# Tuning a nanobody against a GyrI-like protein

The target is a GyrI-like domain-containing protein from Euryarchaeota, possibly one domain of a longer chain. Its binding site combines an acid-rich helical stretch with nearby strands and loops.

Target sequence: MEIKLKKTEEKQVAYIFYTGPVEDMGDLIGEIVDWMMAQNVEMTGPPYSAYYTSPAEVAPQDMQYEMGVPFAGQASEAGKVKIKTMPVQKVISAIHKGPYSEVGPVYEVLMNKVIEDGYQMIGAPIEIYFNSPMEVPESDLLTEIQFPVVKI

Starting nanobody: QVQLVESGGGLVQAGGSLRLSCAASERLSRYYVMGWFRQAPGKEREFVAAINWSGSRTDYADSVKGRFTISRDNNKNTISLQMNSLKPEDTAVYYCAARFNFSSDNSEKRYRHWGQGTQVTVSS

Folding the sequences together gives this model.
Amino acid sequence: MEIKLKKTEEKQVAYIFYTGPVEDMGDLIGEIVDWMMAQNVEMTGPPYSAYYTSPAEVAPQDMQYEMGVPFAGQASEAGKVKIKTMPVQKVISAIHKGPYSEVGPVYEVLMNKVIEDGYQMIGAPIEIYFNSPMEVPESDLLTEIQFPVVKI
Amino acid sequence: QVQLVESGGGLVQAGGSLRLSCAASERLSRYYVMGWFRQAPGKEREFVAAINWSGSRTDYADSVKGRFTISRDNNKNTISLQMNSLKPEDTAVYYCAARFNFSSDNSEKRYRHWGQGTQVTVSS
Repeated sequence: MEIKLKKTEEKQVAYIFYTGPVEDMGDLIGEIVDWMMAQNVEMTGPPYSAYYTSPAEVAPQDMQYEMGVPFAGQASEAGKVKIKTMPVQKVISAIHKGPYSEVGPVYEVLMNKVIEDGYQMIGAPIEIYFNSPMEVPESDLLTEIQFPVVKI
Repeated sequence: QVQLVESGGGLVQAGGSLRLSCAASERLSRYYVMGWFRQAPGKEREFVAAINWSGSRTDYADSVKGRFTISRDNNKNTISLQMNSLKPEDTAVYYCAARFNFSSDNSEKRYRHWGQGTQVTVSS
């Protein structure tokens, strides 16, 4: 597994903060896409999630996370959809190829790398979804996991 | 708000065929998996078929496999359901619907946009 230290790009995102099962994330993206159509703006990159709780620590209905989509154009917040700028961040990252349910070992590898290299996490882990099971077999799904960090 | 509009319903004899169409905006169909559901009197609405944007992936309920074919025409922004070898138990209101292309979960709760429905009646 290749682990990368890199800087992200600044981007404008539309997002929803949600408490509930992670299985609902597609519905959240659908709500954001509907908002994008109503605002006449376009998606500029893949959807992402940021996880504020761990499934090891809370029940599924108590998971707290955000789903978001990068976009271009002028728009106004409406309903649950909020807008923010994600800043340039240093991340330690890896790409997971395979089913979403098998991502756990990647989190372990990344956390060990953060500790080994003297970094500290400064934000929630981020997952970026480059394709979907409606496009490829689950064995070919591609998910980037990013740990935002700062050197200690 | 984007609208889904079904057409092509009607009365047909058992063993016959019927073709349903659903018109959608390009932006909706491009971002979403498009599908068909049906609801017979006194029954819950059930999944029938779904198709992704490229048409490379289709899903069917077991009860219709081999008899029904979902397809799309990207130039007209329509999806169609060709229904062959129709049976009286296929009698239902048929709904066009759309969900985001994030998973393969065809549960009704995942579909965000719905048409008004078109009646299909199969007489014995």

Residues are numbered sequentially along each chain, without an antibody numbering scheme. Every structure and outcome here is a computer prediction, with no binding measured. Each mutant is built on the current lead and compared with it.

## N101->D, K109->R and R110->G

The predicted effect of these CDR3 substitutions is strongly negative. Originally, N101 touches target S132 and M134, R110 forms salt bridges with target D24 and D27, and K109 has no stable partner. The mutant cannot be placed reliably, so the cause is unclear.

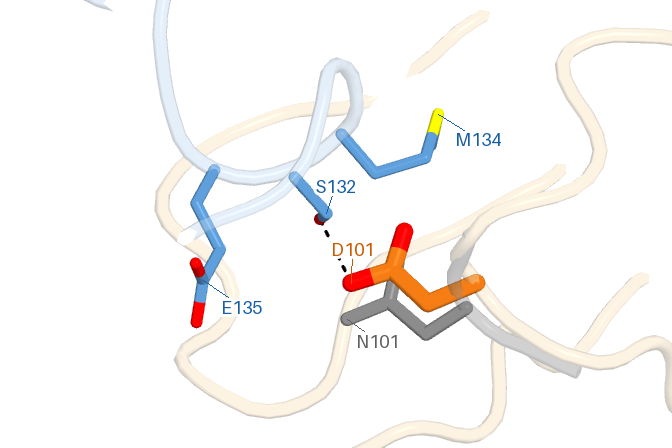
N101->D beside target S132, M134 and E135, with the old side chain gray, the new one orange and target residues blue. These views use one predicted model apiece and draw its polar contacts as dashes; the text goes by what most predictions agree on, which may be fewer bonds.

## Y31->R and N101->D

This pair is predicted to be beneficial and becomes the current lead. In CDR1, Y31 contacts target V33, M37 and E42, whereas R31 hydrogen-bonds to target S132. D101 rests against target S132 and M134 and bonds to the latter's backbone, despite the like charge of target E135 nearby. A better grip on this loop may explain the gain.

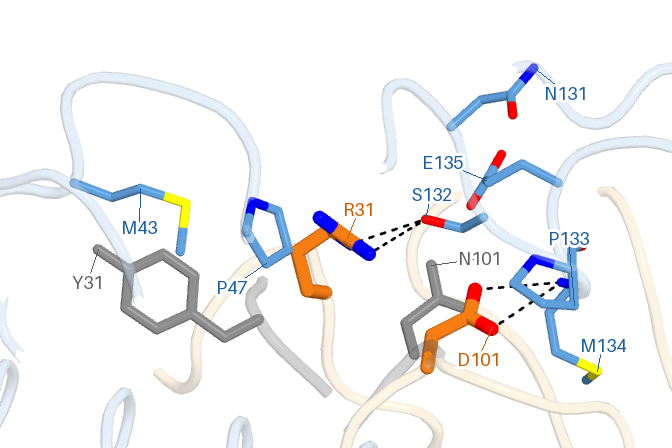
N101->D and Y31->R with target M43, P47 and N131 through E135.

## S29->T and R57->L

This mutant ranks worse. In CDR2, leucine keeps R57's contact with target M134 but cannot replace its hydrogen bond to the target P133 backbone. T29 loses serine's faint contacts, and binder D101 loses its bond to the target M134 backbone, suggesting a looser hold on the loop.

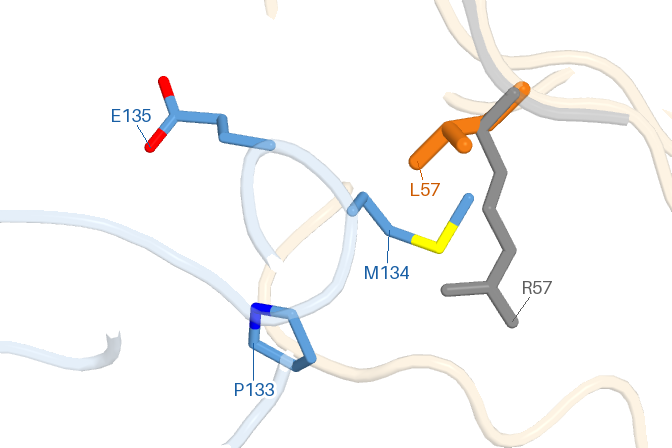
R57->L beside target P133, M134 and E135.

## L28->W and S103->Y

Predicted affinity falls. W28 loses leucine's light touch on target M37. Where serine only grazed the target loop, Y103 hydrogen-bonds to the backbone of target E23, G26 and D27. However, binder F100 loses target G30 and binder R110 loses target D24, so the bulkier ring may be displacing its neighbors.

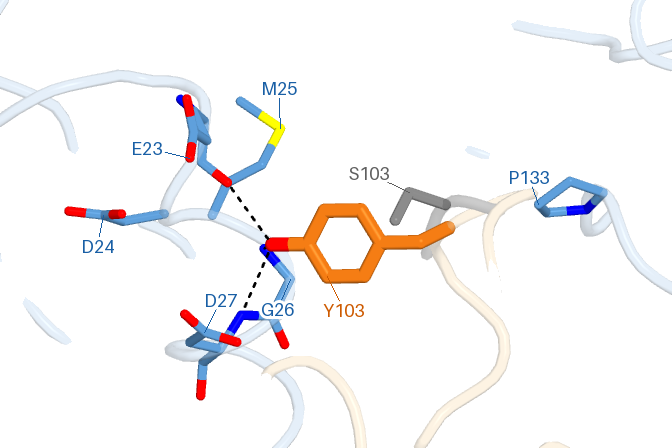
S103->Y with target E23 through D27 and P133.

## F102->G, S104->F and R110->F

These substitutions are predicted to be strongly deleterious, leaving no dependable binding pose. F102 normally nestles against target M25, G26, Y100 and Y129, a largely nonpolar surface that glycine cannot cover. That is a plausible cause, though R110's charge also disappears and the peripheral S104 becomes bulky.

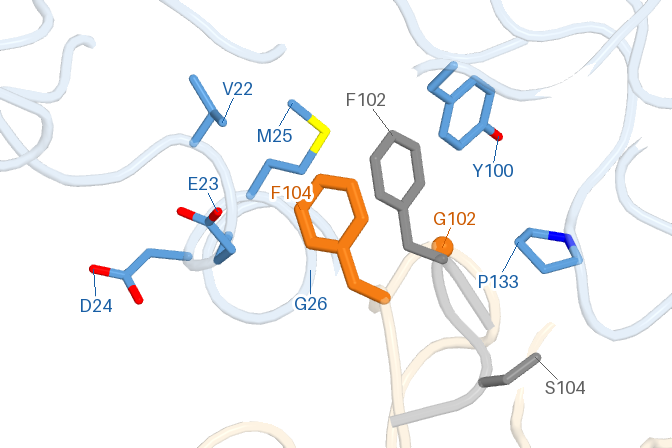
F102->G and S104->F with target V22 through G26, Y100 and P133.

## D101->W, S103->L and S104->D

This mutant ranks far worse, and its placement is uncertain. Tryptophan replaces the compact aspartate bonded to the target M134 backbone, while both serines had only skimmed target P133 and M134. Crowding beside this loop is one possible explanation.

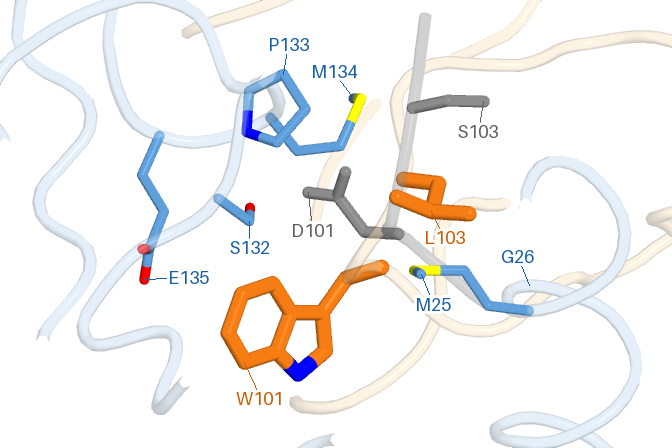
D101->W and S103->L with target M25, G26 and S132 through E135.

## R31->K, N52->G and R110->S

The result is expected to be a weaker binder. K31 loses arginine's hydrogen bond to target S132, G52 lacks asparagine's bond to the target M134 backbone, and S110 gives up the salt bridges to target D24 and D27. New contacts elsewhere, including binder R112 with target D27, apparently fail to compensate.

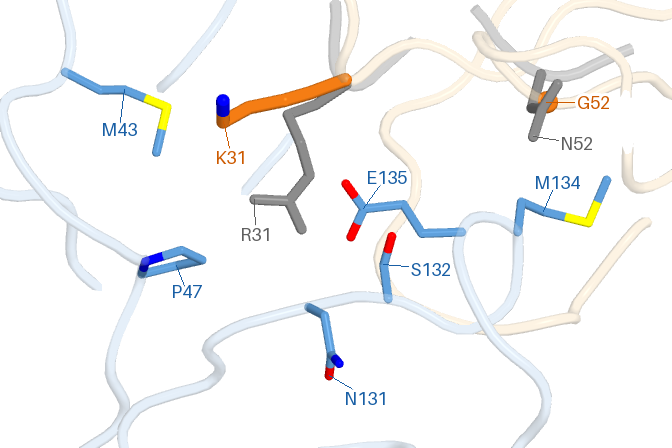
R31->K and N52->G with target M43, P47, N131, S132, M134 and E135.

## D101->E and S103->L

Predicted affinity falls sharply, with no trustworthy pose to inspect. Both substitutions enlarge side chains beside target M134, where D101 makes a hydrogen bond and S103 only brushes past. S103->L has now appeared in two large losses, though never alone.

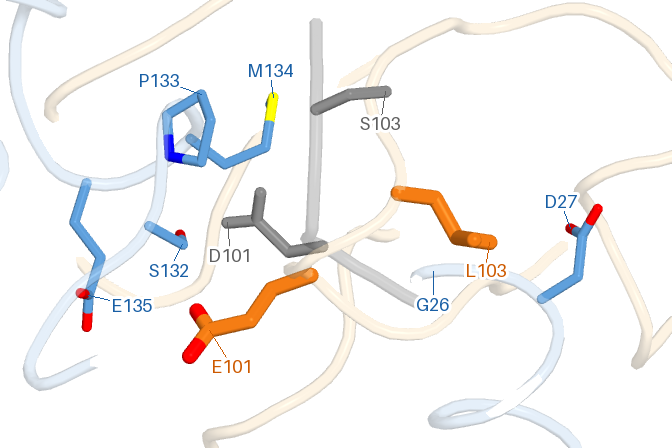
D101->E and S103->L with target G26, D27 and S132 through E135.

## D59->G and K109->E

The predicted effect is negative. G59 loses a marginal contact with target M134, and E109, like the lysine, hardly reaches target D27. An added acid may suit this acidic region poorly. Binder R57 also loses its bond to target P133, and binder D101 its contact with target S132.

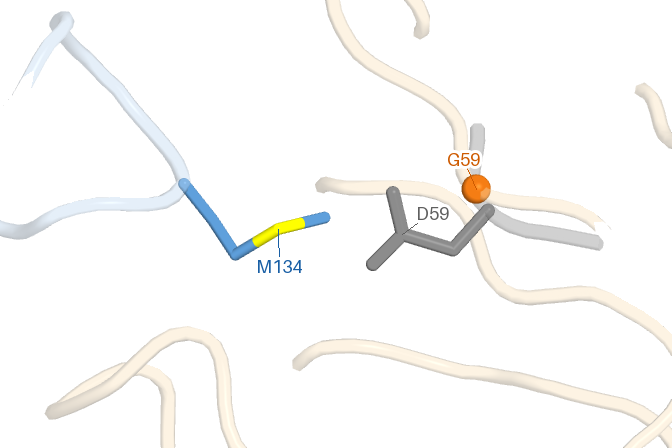
D59->G near target M134.

## S29->V and D101->E

This pair ranks worse. V29 makes fuller contact with target V33 and M37 than serine does. E101 bonds to target S132 through its own backbone, but loses aspartate's bond to the target M134 backbone and remains near target E135. The longer acid may fit less well. The milder loss here also hints that S103->L contributed earlier.

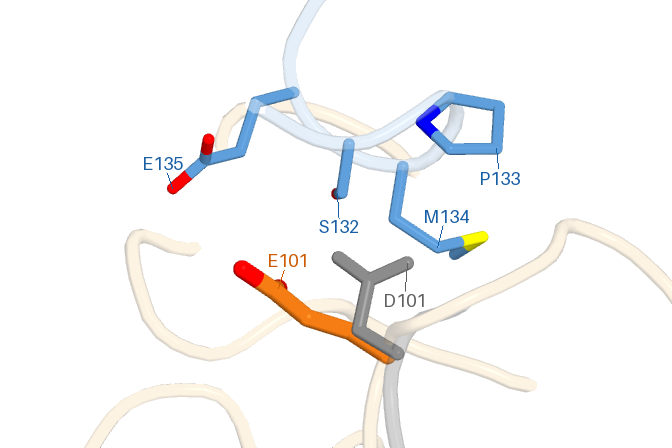
D101->E beside target S132 through E135.

## R27->V and F100->L

Together these are predicted to be strongly deleterious. In the lead, R27 only grazes target M37, while F100 lies against target I29, G30 and V33. Leucine should suit that nonpolar patch chemically, and without a credible pose the contacts cannot explain the loss.

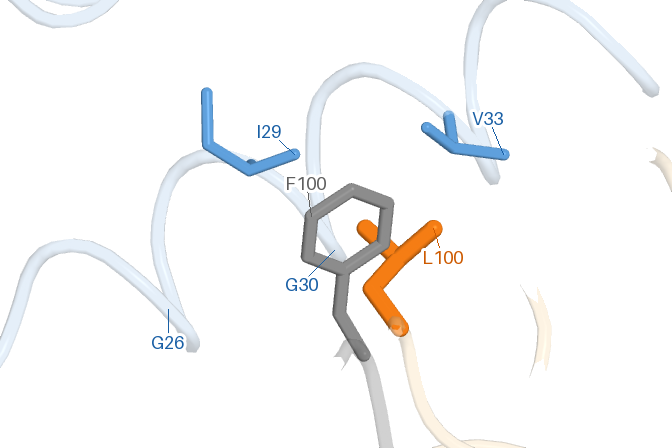
F100->L with target G26, I29, G30 and V33.

## K109->R and R110->G

Predicted affinity rises, giving a new lead. G110 surrenders the salt bridges to target D24 and D27, but R109, unlike the lysine, contacts target E23 and pairs with target D24. Glycine may give CDR3 the flexibility for this handover.

This design differs from the first mutant only by Y31->R, so that substitution is decisive in this combination.

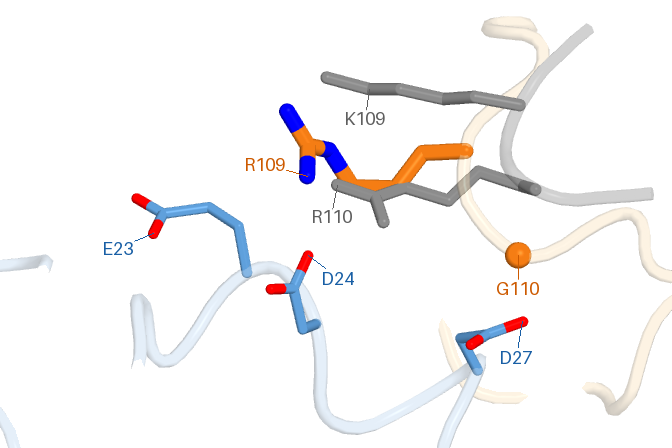
R110->G and K109->R facing target E23, D24 and D27.

## A50->V and R57->F

This CDR2 pair is predicted to be neutral, and the lead stays. V50 meets target M134 more fully than alanine does. F57 also touches that methionine but loses arginine's bond to the target P133 backbone. The gain and loss may cancel.

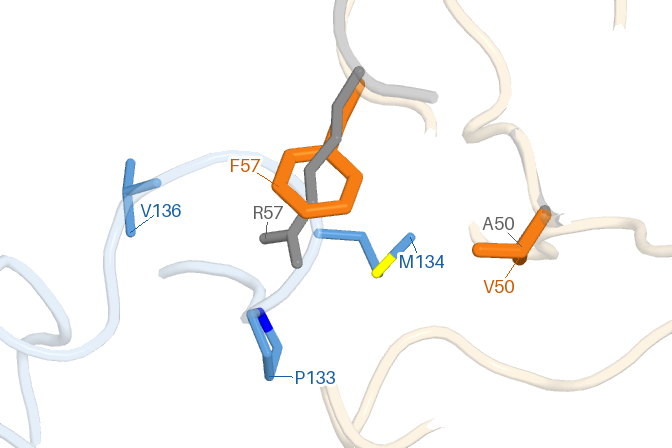
R57->F and A50->V with target P133, M134 and V136.

## L28->I and R112->K

Although conservative, these substitutions rank far worse and yield no reliable pose. L28 scarcely meets target M37, but R112 lies along target D27, G30 and E31 and forms salt bridges with target D27 and D34. Lysine may be unable to span those acids as arginine's broad guanidinium group does.

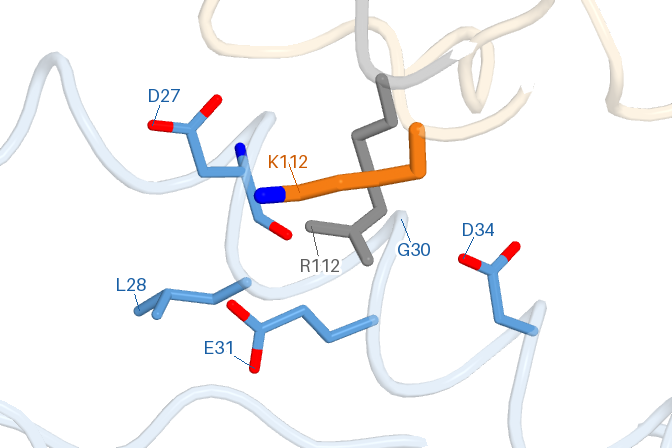
R112->K with target D27, L28, G30, E31 and D34.

## Y32->H, A50->V and F100->V

This mutant is expected to be a stronger binder and takes the lead. H32 gives up tyrosine's hydrogen bonds to target G30 and D34, while V50 adds contact with target M134. V100 keeps target I29 and V33, trading target P47 for G30. Binder R31 gains target M43, and binder F102 shifts toward target M67. Smaller side chains may let the surfaces settle together, but no single substitution can be credited.

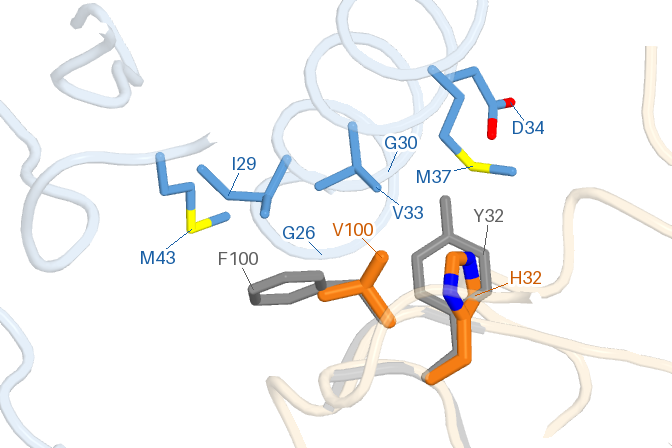
F100->V and Y32->H with target G26, I29, G30, V33, D34, M37 and M43.

## What this target wants

The best design carries Y31->R, Y32->H, A50->V, F100->V, N101->D, K109->R and R110->G. It ranks far better than the start, with a confidently predicted interface.

Final nanobody: QVQLVESGGGLVQAGGSLRLSCAASERLSRRHVMGWFRQAPGKEREFVAVINWSGSRTDYADSVKGRFTISRDNNKNTISLQMNSLKPEDTAVYYCAARVDFSSDNSERGYRHWGQGTQVTVSS

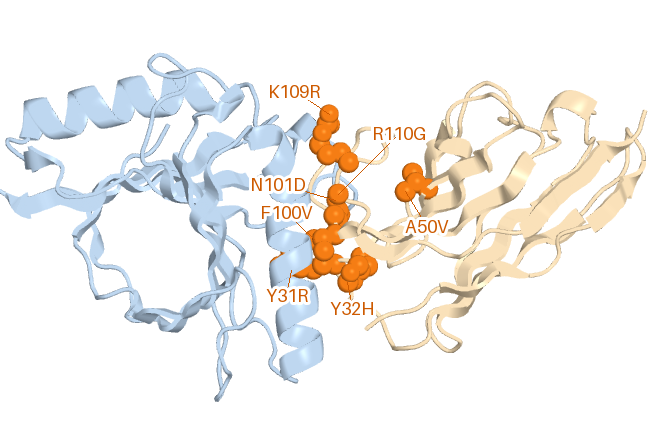
The final complex, with the target pale blue, the binder pale orange and substituted side chains as orange spheres.

The predictions favor surrounding target M134 with small nonpolar side chains, binder V33 and V50, while binder N52, R57 and D101 hydrogen-bond to that loop's backbone. Binder R31 lies against target M43 and P47. Compact V100 covers target I29, G30 and V33, and aromatic F102 fills the surface around target M25 and Y129. The acidic stretch favors arginine at binder 112 and at either 109 or 110, with binder H113 bonding to target D34.

The predictions discourage enlarging binder 101 or 103, stripping the ring from 102, and replacing R31 or R112 with lysine. These substitutions were all made alongside others, so each warning is an inference.